The surface this antibody Fv covered on the BON domain-containing protein from Devosia pacifica was mostly helical, rich in arginine and broken up by small hydrophobic patches. All structures and binding outcomes here were computed, and none came from an assay.

Target sequence: MRGGQPEKCISSRERAMRDMVMSAVRSKIARDRLRCDQVIISGRPMLTKYRERILRGEFENISLRRSILIADAVGVQIDLQVAA

Starting Fv: VH: DVQLQESGPSLVKPSQTLSLTCSVTGDSITIHLWSWIRKFPGNRLEYMGYVFFFGGPSYNPSLKSRISITRDTSKNQYYLDLNSVTTEDTATYYCANLLNFYWGQGTLVTVSA VL: DIVLTQSPATLSVTPGNSVSLSCRASQSVDFLLHWYQQKSHESPRLLIKYASERESGIPSRFRGRGRGTRFRLSINSVETEDFGMYFCQQSDGRRSTFGGGTKLEIK

The two are predicted to dock like this:
């Protein structure tokens, strides 16, 4: 870590939030055995390759923004809490 | 990184409740499927069930009336309760996060009078 | 629940020879089939995940293949440390299940 530079810290926190969201998504897809045609993102079924990557725990090419869209599509509720 | 550790009694009498704790470090128990598995003396593995934050628990039908899996998010722990045990419940019990392939070390529980 | 049937139940082999273990699922589990080695008094050791992906630290003599309902684990040039129990596990069903195991023993 490069001593707490703002850009690196923001990127690290965004990655942590993305990983948290995608871990919940992964568990939901596995538990409910959701198929690609049951997960609609922006009007299109989830691609087979993305479902496979998610189930493998490979999140590095999924932005936080996209992870939130996927969470909505699979029924994982995201609530933001801002600490004082 | 992620570690799971079983704890509880090593000896339980028939008809009592077997109660085990899984302590998890390095990950939150609120976002994964958290399972219990047991290995019988003949080396057969049996999936017992899981607890999941975004849905109800799910149990092996062979155990459904005797098993309860619960959690305490403040302690980052989840639990196994198996009621009315018999000597056939003697096994090594494991807690696990199977989607990520994390296993505890296992704890041998002997059911004996 | 999805039933996993492993065969053979016991496989005797002379070190240096190669073996192949079978796991068949009662319905498709797609690629969500995993292989473990378990020795006495130890937690299961993951060997192969997602049918064919070798876990980090696992020797290249272990190789998995299959998709759907038929899966195989190959061990080329078996070493003395390889003897023990081998289990398949599926993660596609509502609940995970395990095969009955194959015991790999010295001939």
């Amino acid at each position: 870590m490069r001593g707490g530079q703002p850009e690196k810290c923001i990127s690290s926190r965004e990655r942590a939030m993305r990983d948290m969201v995608m871990s919940a998504v992964r568990s939901k897809i596995a538990r409910d055995r959701l198929r690609c045609d049951q997960v609609i993102i922006s009007g299109r079924p989830m691609l087979t390759k993305y479902r496979e990557r998610i189930l493998r725990g490979e999140f590095e090419n999924i932005s936080l923004r996209r992870s939130i869209l996927i969470a909505d599509a699979v029924g994982v509720q995201i609530d933001l809490q801002v600490a004082a | 990184d992620v570690q799971l550790q079983e704890s509880g009694p090593s000896l339980v009498k028939p008809s009592q409740t077997l109660s085990l704790t899984c302590s998890v470090t390095g990950d939150s128990i609120t976002i994964h499927l958290w399972s219990w598995i047991r290995k019988f003396p003949g080396n057969r593995l049996e999936y017992m069930g899981y607890v999941f934050f975004f849905g109800g628990p799910s149990y092996n039908p062979s155990l459904k009336s005797r098993i309860s899996i619960t959690r305490d998010t403040s302690k980052n722990q989840y639990y196994l309760d198996l009621n009315s045990v018999t000597t056939e419940d003697t096994a090594t019990y494991y807690c696990a996060n199977l989607l990520n392939f994390y296993w505890g070390q296992g704890t041998l529980v002997t059911v004996s009078a | 629940d999805i039933v996993l049937t492993q065969s053979p139940a016991t496989l005797s082999v002379t070190p240096g020879n190669s073996v192949s273990l079978s796991c068949r699922a009662s319905q498709s589990v797609d690629f969500l089939l995993h292989w473990y080695q378990q020795k006495s008094h130890e937690s299961p050791r993951l060997l192969i995940k997602y049918a064919s992906e070798r876990e980090s630290g696992i020797p290249s003599r272990f190789r998995g293949r299959g998709r759907g309902t038929r899966f195989r684990l190959s061990i080329n040039s078996v070493e003395t440390e390889d003897f023990g129990m081998y289990f398949c596990q599926q993660s596609d069903g509502r609940r995970s299940t395990f095969g009955g195991g194959t015991k790999l023993e010295i001939k």

Numbering runs sequentially along each chain, not by an antibody scheme. Binder residues carry VH or VL, and residues without a prefix are the target's. At the start, VH lay along the helical stretch from Met20 to Arg31, while VL covered Glu52, Leu55 and Arg56 and reached the loop residue Arg33. Each mutant was built on the running best and compared with it, beginning with this design.

Here's my read on VH Phe52Met: probably no real difference in predicted affinity. The CDR-H2 ring had rested against Ser27, Lys28 and Arg31, whereas the methionine met Met20 in a shifted pose. VH Ile31 lost its backbone hydrogen bond to Ser27, but VL Asp30 gained a salt bridge with Arg51. The gains and losses may have cancelled, and the change was not kept.

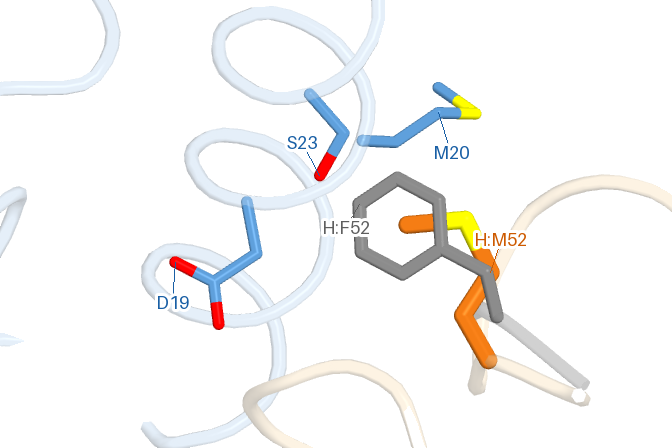
VH Phe52Met near Asp19, Met20 and Ser23, with the old binder laid onto the new pose, the old side chain gray, the new one orange and target residues blue. These views use one predicted model apiece and draw its polar contacts as dashes; the text follows the consensus of the predictions, so the two can differ.

With VH Leu33Lys + VL Phe31Thr + VL Tyr50Asp, predicted binding came out far weaker than for the running best. No reliable pose emerged. VL Phe31 in CDR-L1 had covered Glu52, Leu55 and Arg56, and VL Tyr50 in CDR-L2 had leaned on Arg56 while hydrogen bonding to Arg26. Losing both rings and putting a lysine beside Arg31 could each have hurt, but the blame could not be divided.

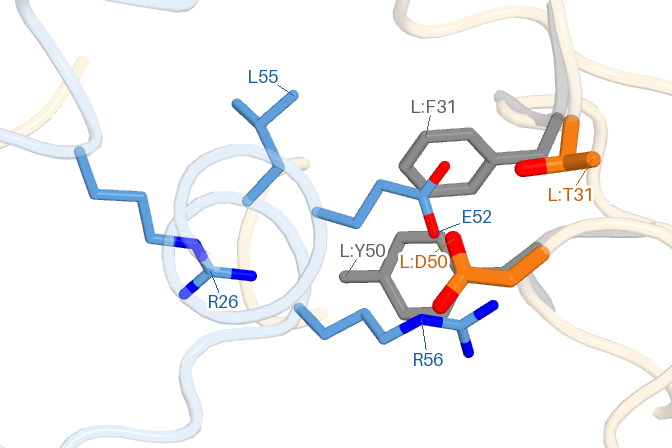
VL Tyr50Asp and VL Phe31Thr laid onto the earlier design's pose, with Arg26, Glu52, Leu55 and Arg56.

Next came VH Tyr50Glu + VL Phe31Arg + VL Gly93Tyr; the binder was predicted to bind about as before. VL Arg31 formed a salt bridge with Glu52 but also sat near the like charge of Arg56, plausibly a mixed bargain. VH Glu50 only grazed Arg31, where the tyrosine had packed, and VL Tyr93 stayed as marginal to Arg33 as the glycine had been. The starting design stayed in place.

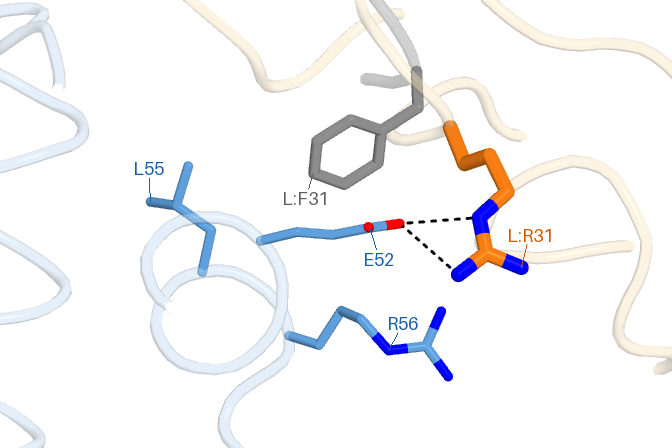
VL Phe31Arg with Glu52, Leu55 and Arg56.

So here's the deal with the VL Phe31Leu mutant: it was predicted to bind far worse. It gave no dependable pose, and this time a lone change was responsible. Hydrophobicity alone evidently was not enough over Glu52, Leu55 and Arg56. My inference is that the site needed reach and a flat face, which phenylalanine and arginine offer and leucine lacks.

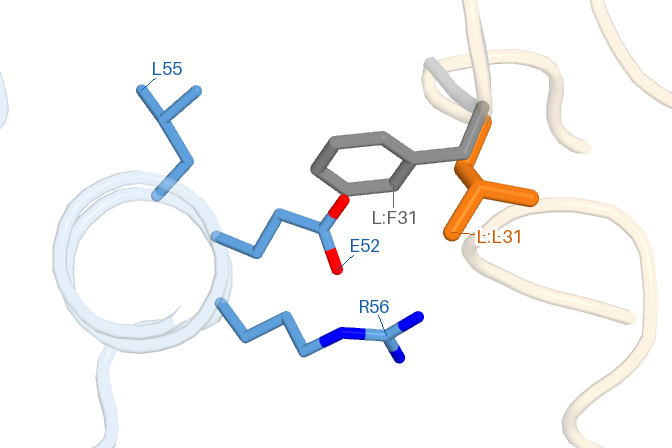
VL Phe31Leu laid onto the earlier design's pose, with Glu52, Leu55 and Arg56.

My read on VH Ile31Leu: probably a loss in predicted affinity. This CDR-H1 isoleucine had nestled against Met20 and Ser23, with its backbone hydrogen bonded to Ser27. The mutant could not be placed with confidence. Leucine has the same size but branches farther from the backbone, so shape may have mattered here.

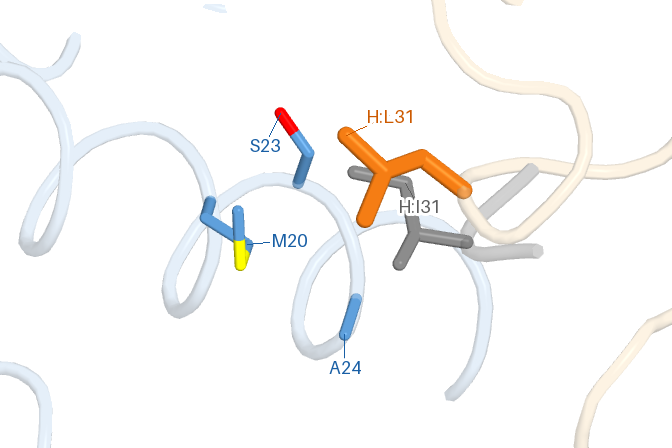
VH Ile31Leu laid onto the earlier design's pose, with Met20, Ser23 and Ala24.

With VH Thr30Asn + VH Leu99Glu + VL Val29Trp + VL Asp92Ser, modelled binding came out stronger. In CDR-H3, VH Glu99 kept the backbone hydrogen bond to Arg26 and traded the leucine's packing on Ala30 for a hydrogen bond to Ser27. VL Trp29 lay against Arg33, which the valine had not engaged, and a broad indole suits an arginine well. VL Ser92 gave up the aspartate's salt bridge and backbone hydrogen bond to Arg33, while VH Asn30 made no lasting contact. Elsewhere, VL Gln27 bonded to Arg33 and VL Asp30 paired with Arg51. No single change could claim the gain, and all four went into the new running best.

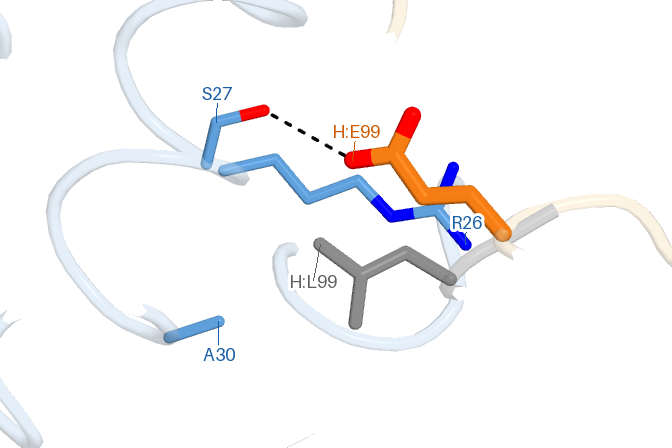
VH Leu99Glu with Arg26, Ser27 and Ala30.

Next came VH Ile31Ser + VH His32Tyr + VH Leu33Arg + VH Phe54Leu; the binder was predicted to bind far less readily. Its pose was unresolved. VH Ile31 and VH Phe54 had both covered Met20, the latter also Ala24, and VH His32 had hydrogen bonded to Ser23. Thinning that hydrophobic cover while adding positive charge near an arginine-rich helix seemed a likely cause.

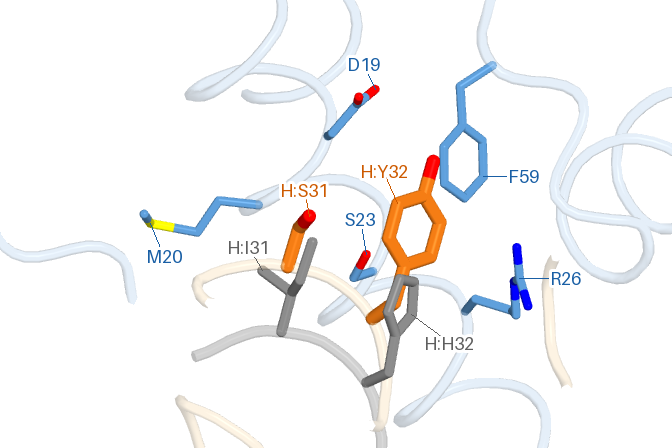
VH His32Tyr and VH Ile31Ser with Asp19, Met20, Ser23, Arg26 and Phe59.

Here's the deal with VH Leu33Ile: it was predicted to bind better. The leucine had only brushed Ser27, and the isoleucine had no consistent target contact, so the benefit was presumably indirect, perhaps through the shape of CDR-H1. VH Ile31 picked up Asp19, VH Phe54 reached Val76 and VH Glu99 settled against Arg26, although VL Gly93 lost a backbone hydrogen bond with Ala30. This became the running best.

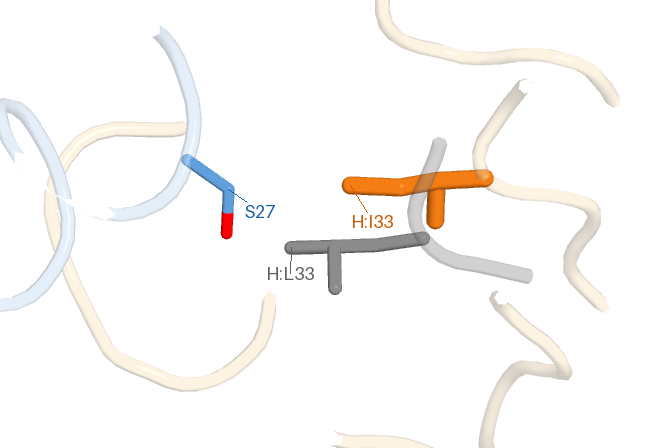
VH Leu33Ile with Ser27.

Here's my read on VH Phe54Tyr + VH Glu99Gln + VL Ser28Thr + VL Phe31Gly: probably a large loss in predicted affinity. No trustworthy pose was found. Glycine stripped away the VL ring over Glu52, Leu55 and Arg56, a strong suspect given the leucine result. The mutant also added a hydroxyl by the nonpolar Ala24 and Val76 and removed the negative charge beside Arg26. VL Ser28 had only skimmed Arg33.

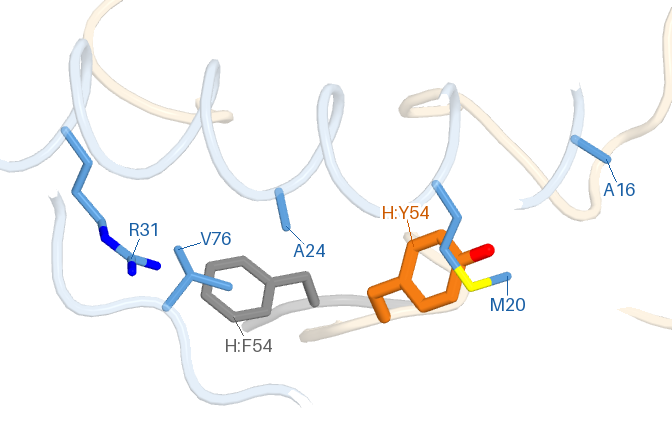
VH Phe54Tyr laid onto the earlier design's pose, with Ala16, Met20, Ala24, Arg31 and Val76.

With VL Arg95Phe, predicted binding came out about equal to the running best. Neither side chain at this CDR-L3 position kept contact with the target, which fitted the indifference to so big a chemical change. It was not adopted here.

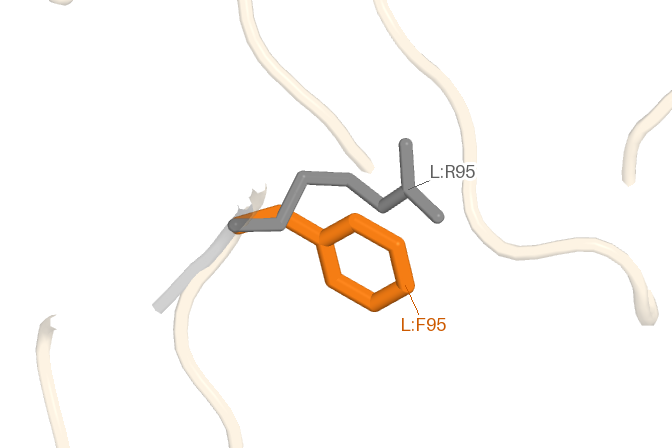
VL Arg95Phe, with no target residue close enough to be drawn.

Next came VH His32Leu; the binder was predicted to bind far less readily. Both side chains merely brushed Ser23, so direct contacts did not explain the drop. Around them, VH Ile31 left Asp19, VH Phe53 left Met20 and VH Glu99 no longer rested on Arg26, while VH Ile31 gained Ala24 and VH Ile33 gained Ser27 and Arg31. The histidine may have helped position the neighbouring loops.

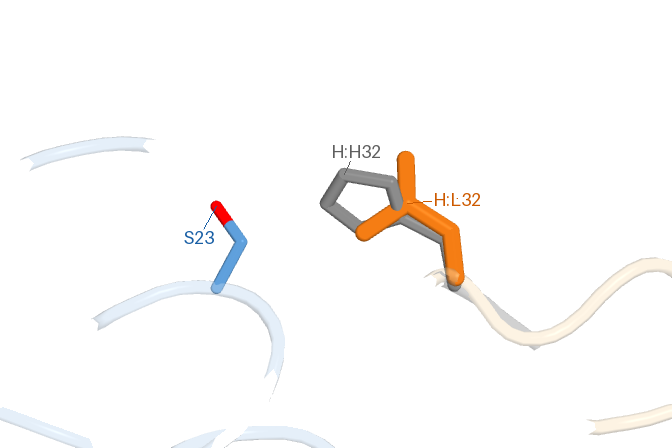
VH His32Leu near Ser23, with the old binder laid onto the new pose.

So here's the deal with VH Asn30Tyr + VH Phe52Leu + VL Asp30Ser + VL Glu53Asp: it was predicted to bind far worse. The placement was uncertain. VL Asp30 had paired with Arg51 and VL Glu53 with Arg56, so one salt bridge lost its acid and the other had it shortened. VH Phe52 had lain on Ser23 and Ser27, and VH Asn30 had hardly reached Met20. I suspect the acids, though nothing isolated them.

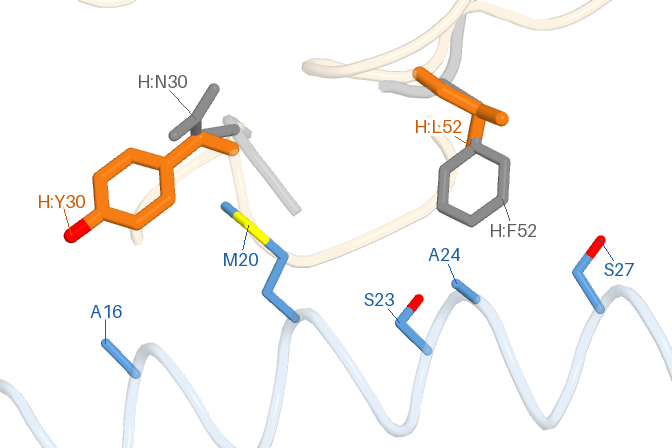
VH Phe52Leu and VH Asn30Tyr laid onto the earlier design's pose, with Ala16, Met20, Ser23, Ala24 and Ser27.

My read on VL Tyr50Phe: probably a loss in predicted affinity. The ring still sat against Arg56, so the contacts did not show why. The tyrosine had hydrogen bonded to Arg26 in the starting design, which suggested that its hydroxyl was useful even though that bond was not evident in the running best.

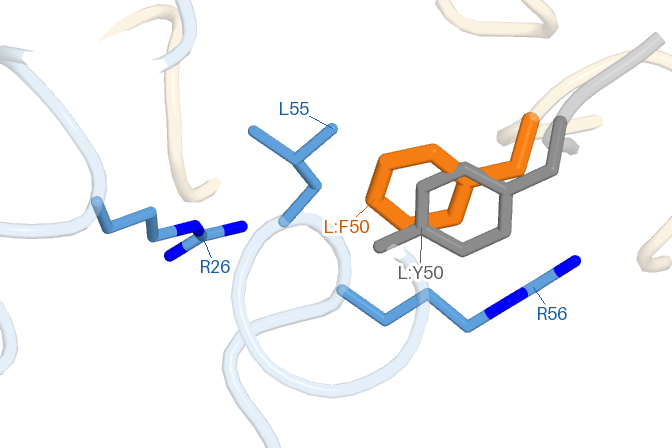
VL Tyr50Phe with Arg26, Leu55 and Arg56.

With VH Glu99Pro + VL Trp29Asp + VL Ser91Asp, computed binding came out far weaker. No convincing pose remained. The changes removed the glutamate lying along Arg26 and the indole against Arg33, and put a charge where VL Ser91 had just grazed Ala30. Proline could also have distorted CDR-H3. Whatever the cause, adding acids to face a basic target did not make up for it.

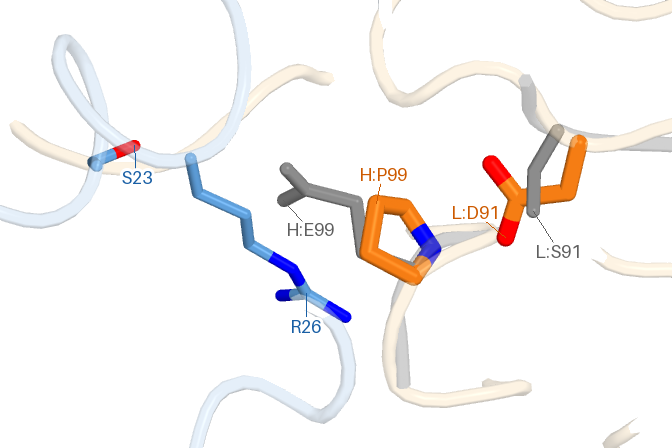
VH Glu99Pro and VL Ser91Asp laid onto the earlier design's pose, with Ser23 and Arg26.

Next came VL Tyr50Gln; the binder was predicted to bind far less readily. Glutamine could still hydrogen bond but had no ring to set against Arg56, and the mutant found no secure pose. Since phenylalanine had cost less, I inferred that the ring mattered most and the hydroxyl added to it.

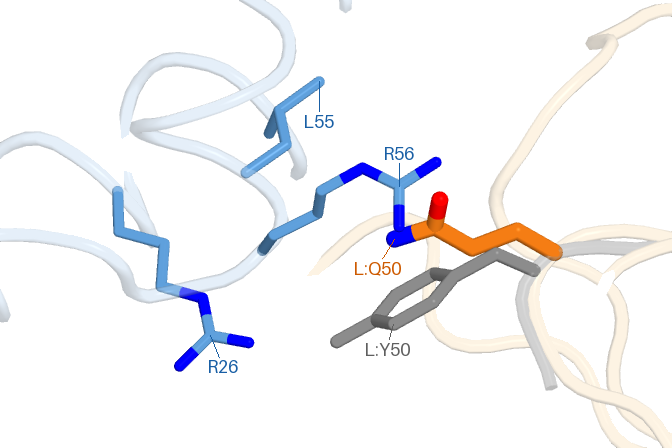
VL Tyr50Gln laid onto the earlier design's pose, with Arg26, Leu55 and Arg56.

Here's the deal with VH Ile31Leu + VL Trp29Val + VL Ser52Asn + VL Ser92Glu: it was predicted to bind far worse. The pose moved, and VH Leu31 kept Met20 but lost Asp19. VL Glu92 made a salt bridge with Arg33, yet the tryptophan's packing and the VL Gln27 hydrogen bond there both disappeared. VL position 52 stayed off the target, while VL Glu53 ended up near the like charge of Glu58. The new salt bridge apparently could not offset these losses.

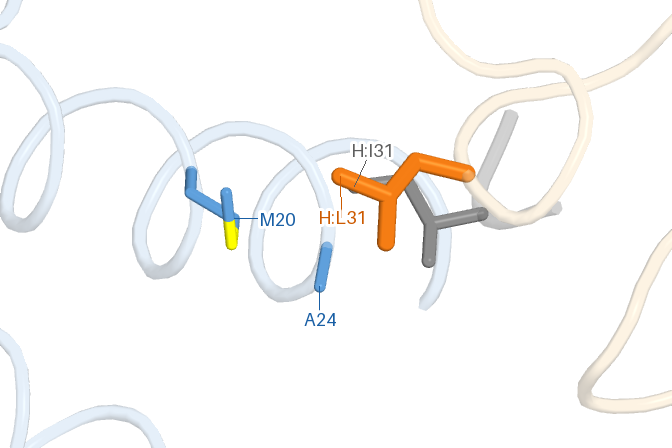
VH Ile31Leu near Met20 and Ala24, with the old binder laid onto the new pose.

Here's my read on VL Glu55Ala + VL Arg94Gly + VL Arg95Phe: probably a gain in predicted affinity. None of the new residues held a target contact, and of the old ones only VL Arg94 had brushed Arg31. Elsewhere, the VL Ser28 backbone bonded to Arg33, VL Tyr50 bonded to the Arg56 backbone, and framework VL Arg67 formed a salt bridge with Glu52. Less positive charge near Arg31 or a more flexible CDR-L3 might have helped. VL Arg95Phe alone had been neutral, so the gain probably needed at least one of the other changes. All three were kept.

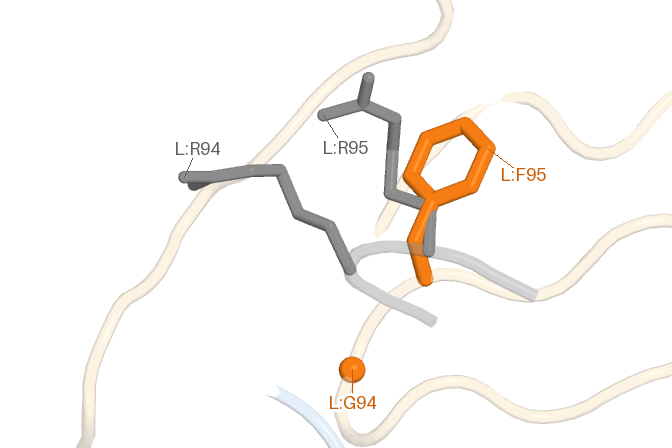
VL Arg94Gly and VL Arg95Phe, with the old binder laid onto the new pose and no target residue close enough to be drawn.

That mutant was the overall best, with a confidently modelled interface and far better predicted binding than the start. It carried VH Thr30Asn + VH Leu33Ile + VH Leu99Glu + VL Val29Trp + VL Glu55Ala + VL Asp92Ser + VL Arg94Gly + VL Arg95Phe.

Final Fv: VH: DVQLQESGPSLVKPSQTLSLTCSVTGDSINIHIWSWIRKFPGNRLEYMGYVFFFGGPSYNPSLKSRISITRDTSKNQYYLDLNSVTTEDTATYYCANLENFYWGQGTLVTVSA VL: DIVLTQSPATLSVTPGNSVSLSCRASQSWDFLLHWYQQKSHESPRLLIKYASERASGIPSRFRGRGRGTRFRLSINSVETEDFGMYFCQQSSGGFSTFGGGTKLEIK

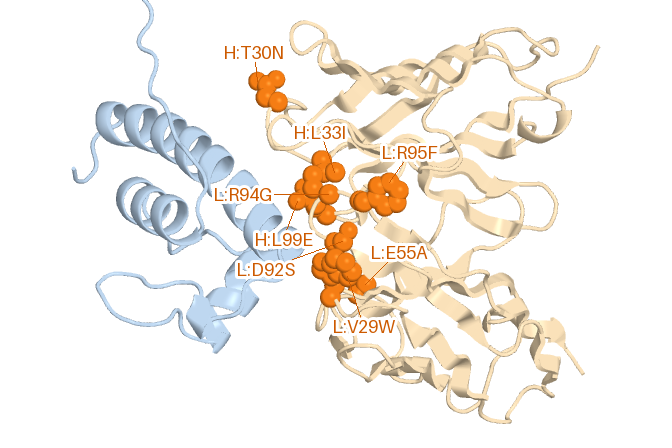
The whole final complex, with the target pale blue, the binder pale orange and side chains that differ from the start as orange spheres.

For this target, the predictions favored aromatic side chains against the exposed arginines. The firmest evidence was for VL Phe31 over Glu52, Leu55 and Arg56, and for VL Tyr50, with its ring on Arg56 and hydrogen bonds to Arg26 and the Arg56 backbone. VL Trp29 on Ala30 and Arg33 fitted the same theme, though it was never tested alone. On the VH side, they favored beta-branched VH Ile31 at Asp19 and Met20, supported by VH His32 and VH Ile33, with VH Phe52, VH Phe53 and VH Phe54 covering Met20, Ala24, Ser27 and Val76.

Charges in the best model each had a specific partner: VH Glu99 with Arg26, VL Asp30 with Arg51, VL Glu53 with Arg56 and VL Arg67 with Glu52. The predictions argued against shrinking the VL rings, dropping the VL Tyr50 hydroxyl, or putting leucine at VH position 31 or 32. More tentatively, they disfavored trading aromatic packing for an extra acid, or placing positive charge near Arg31.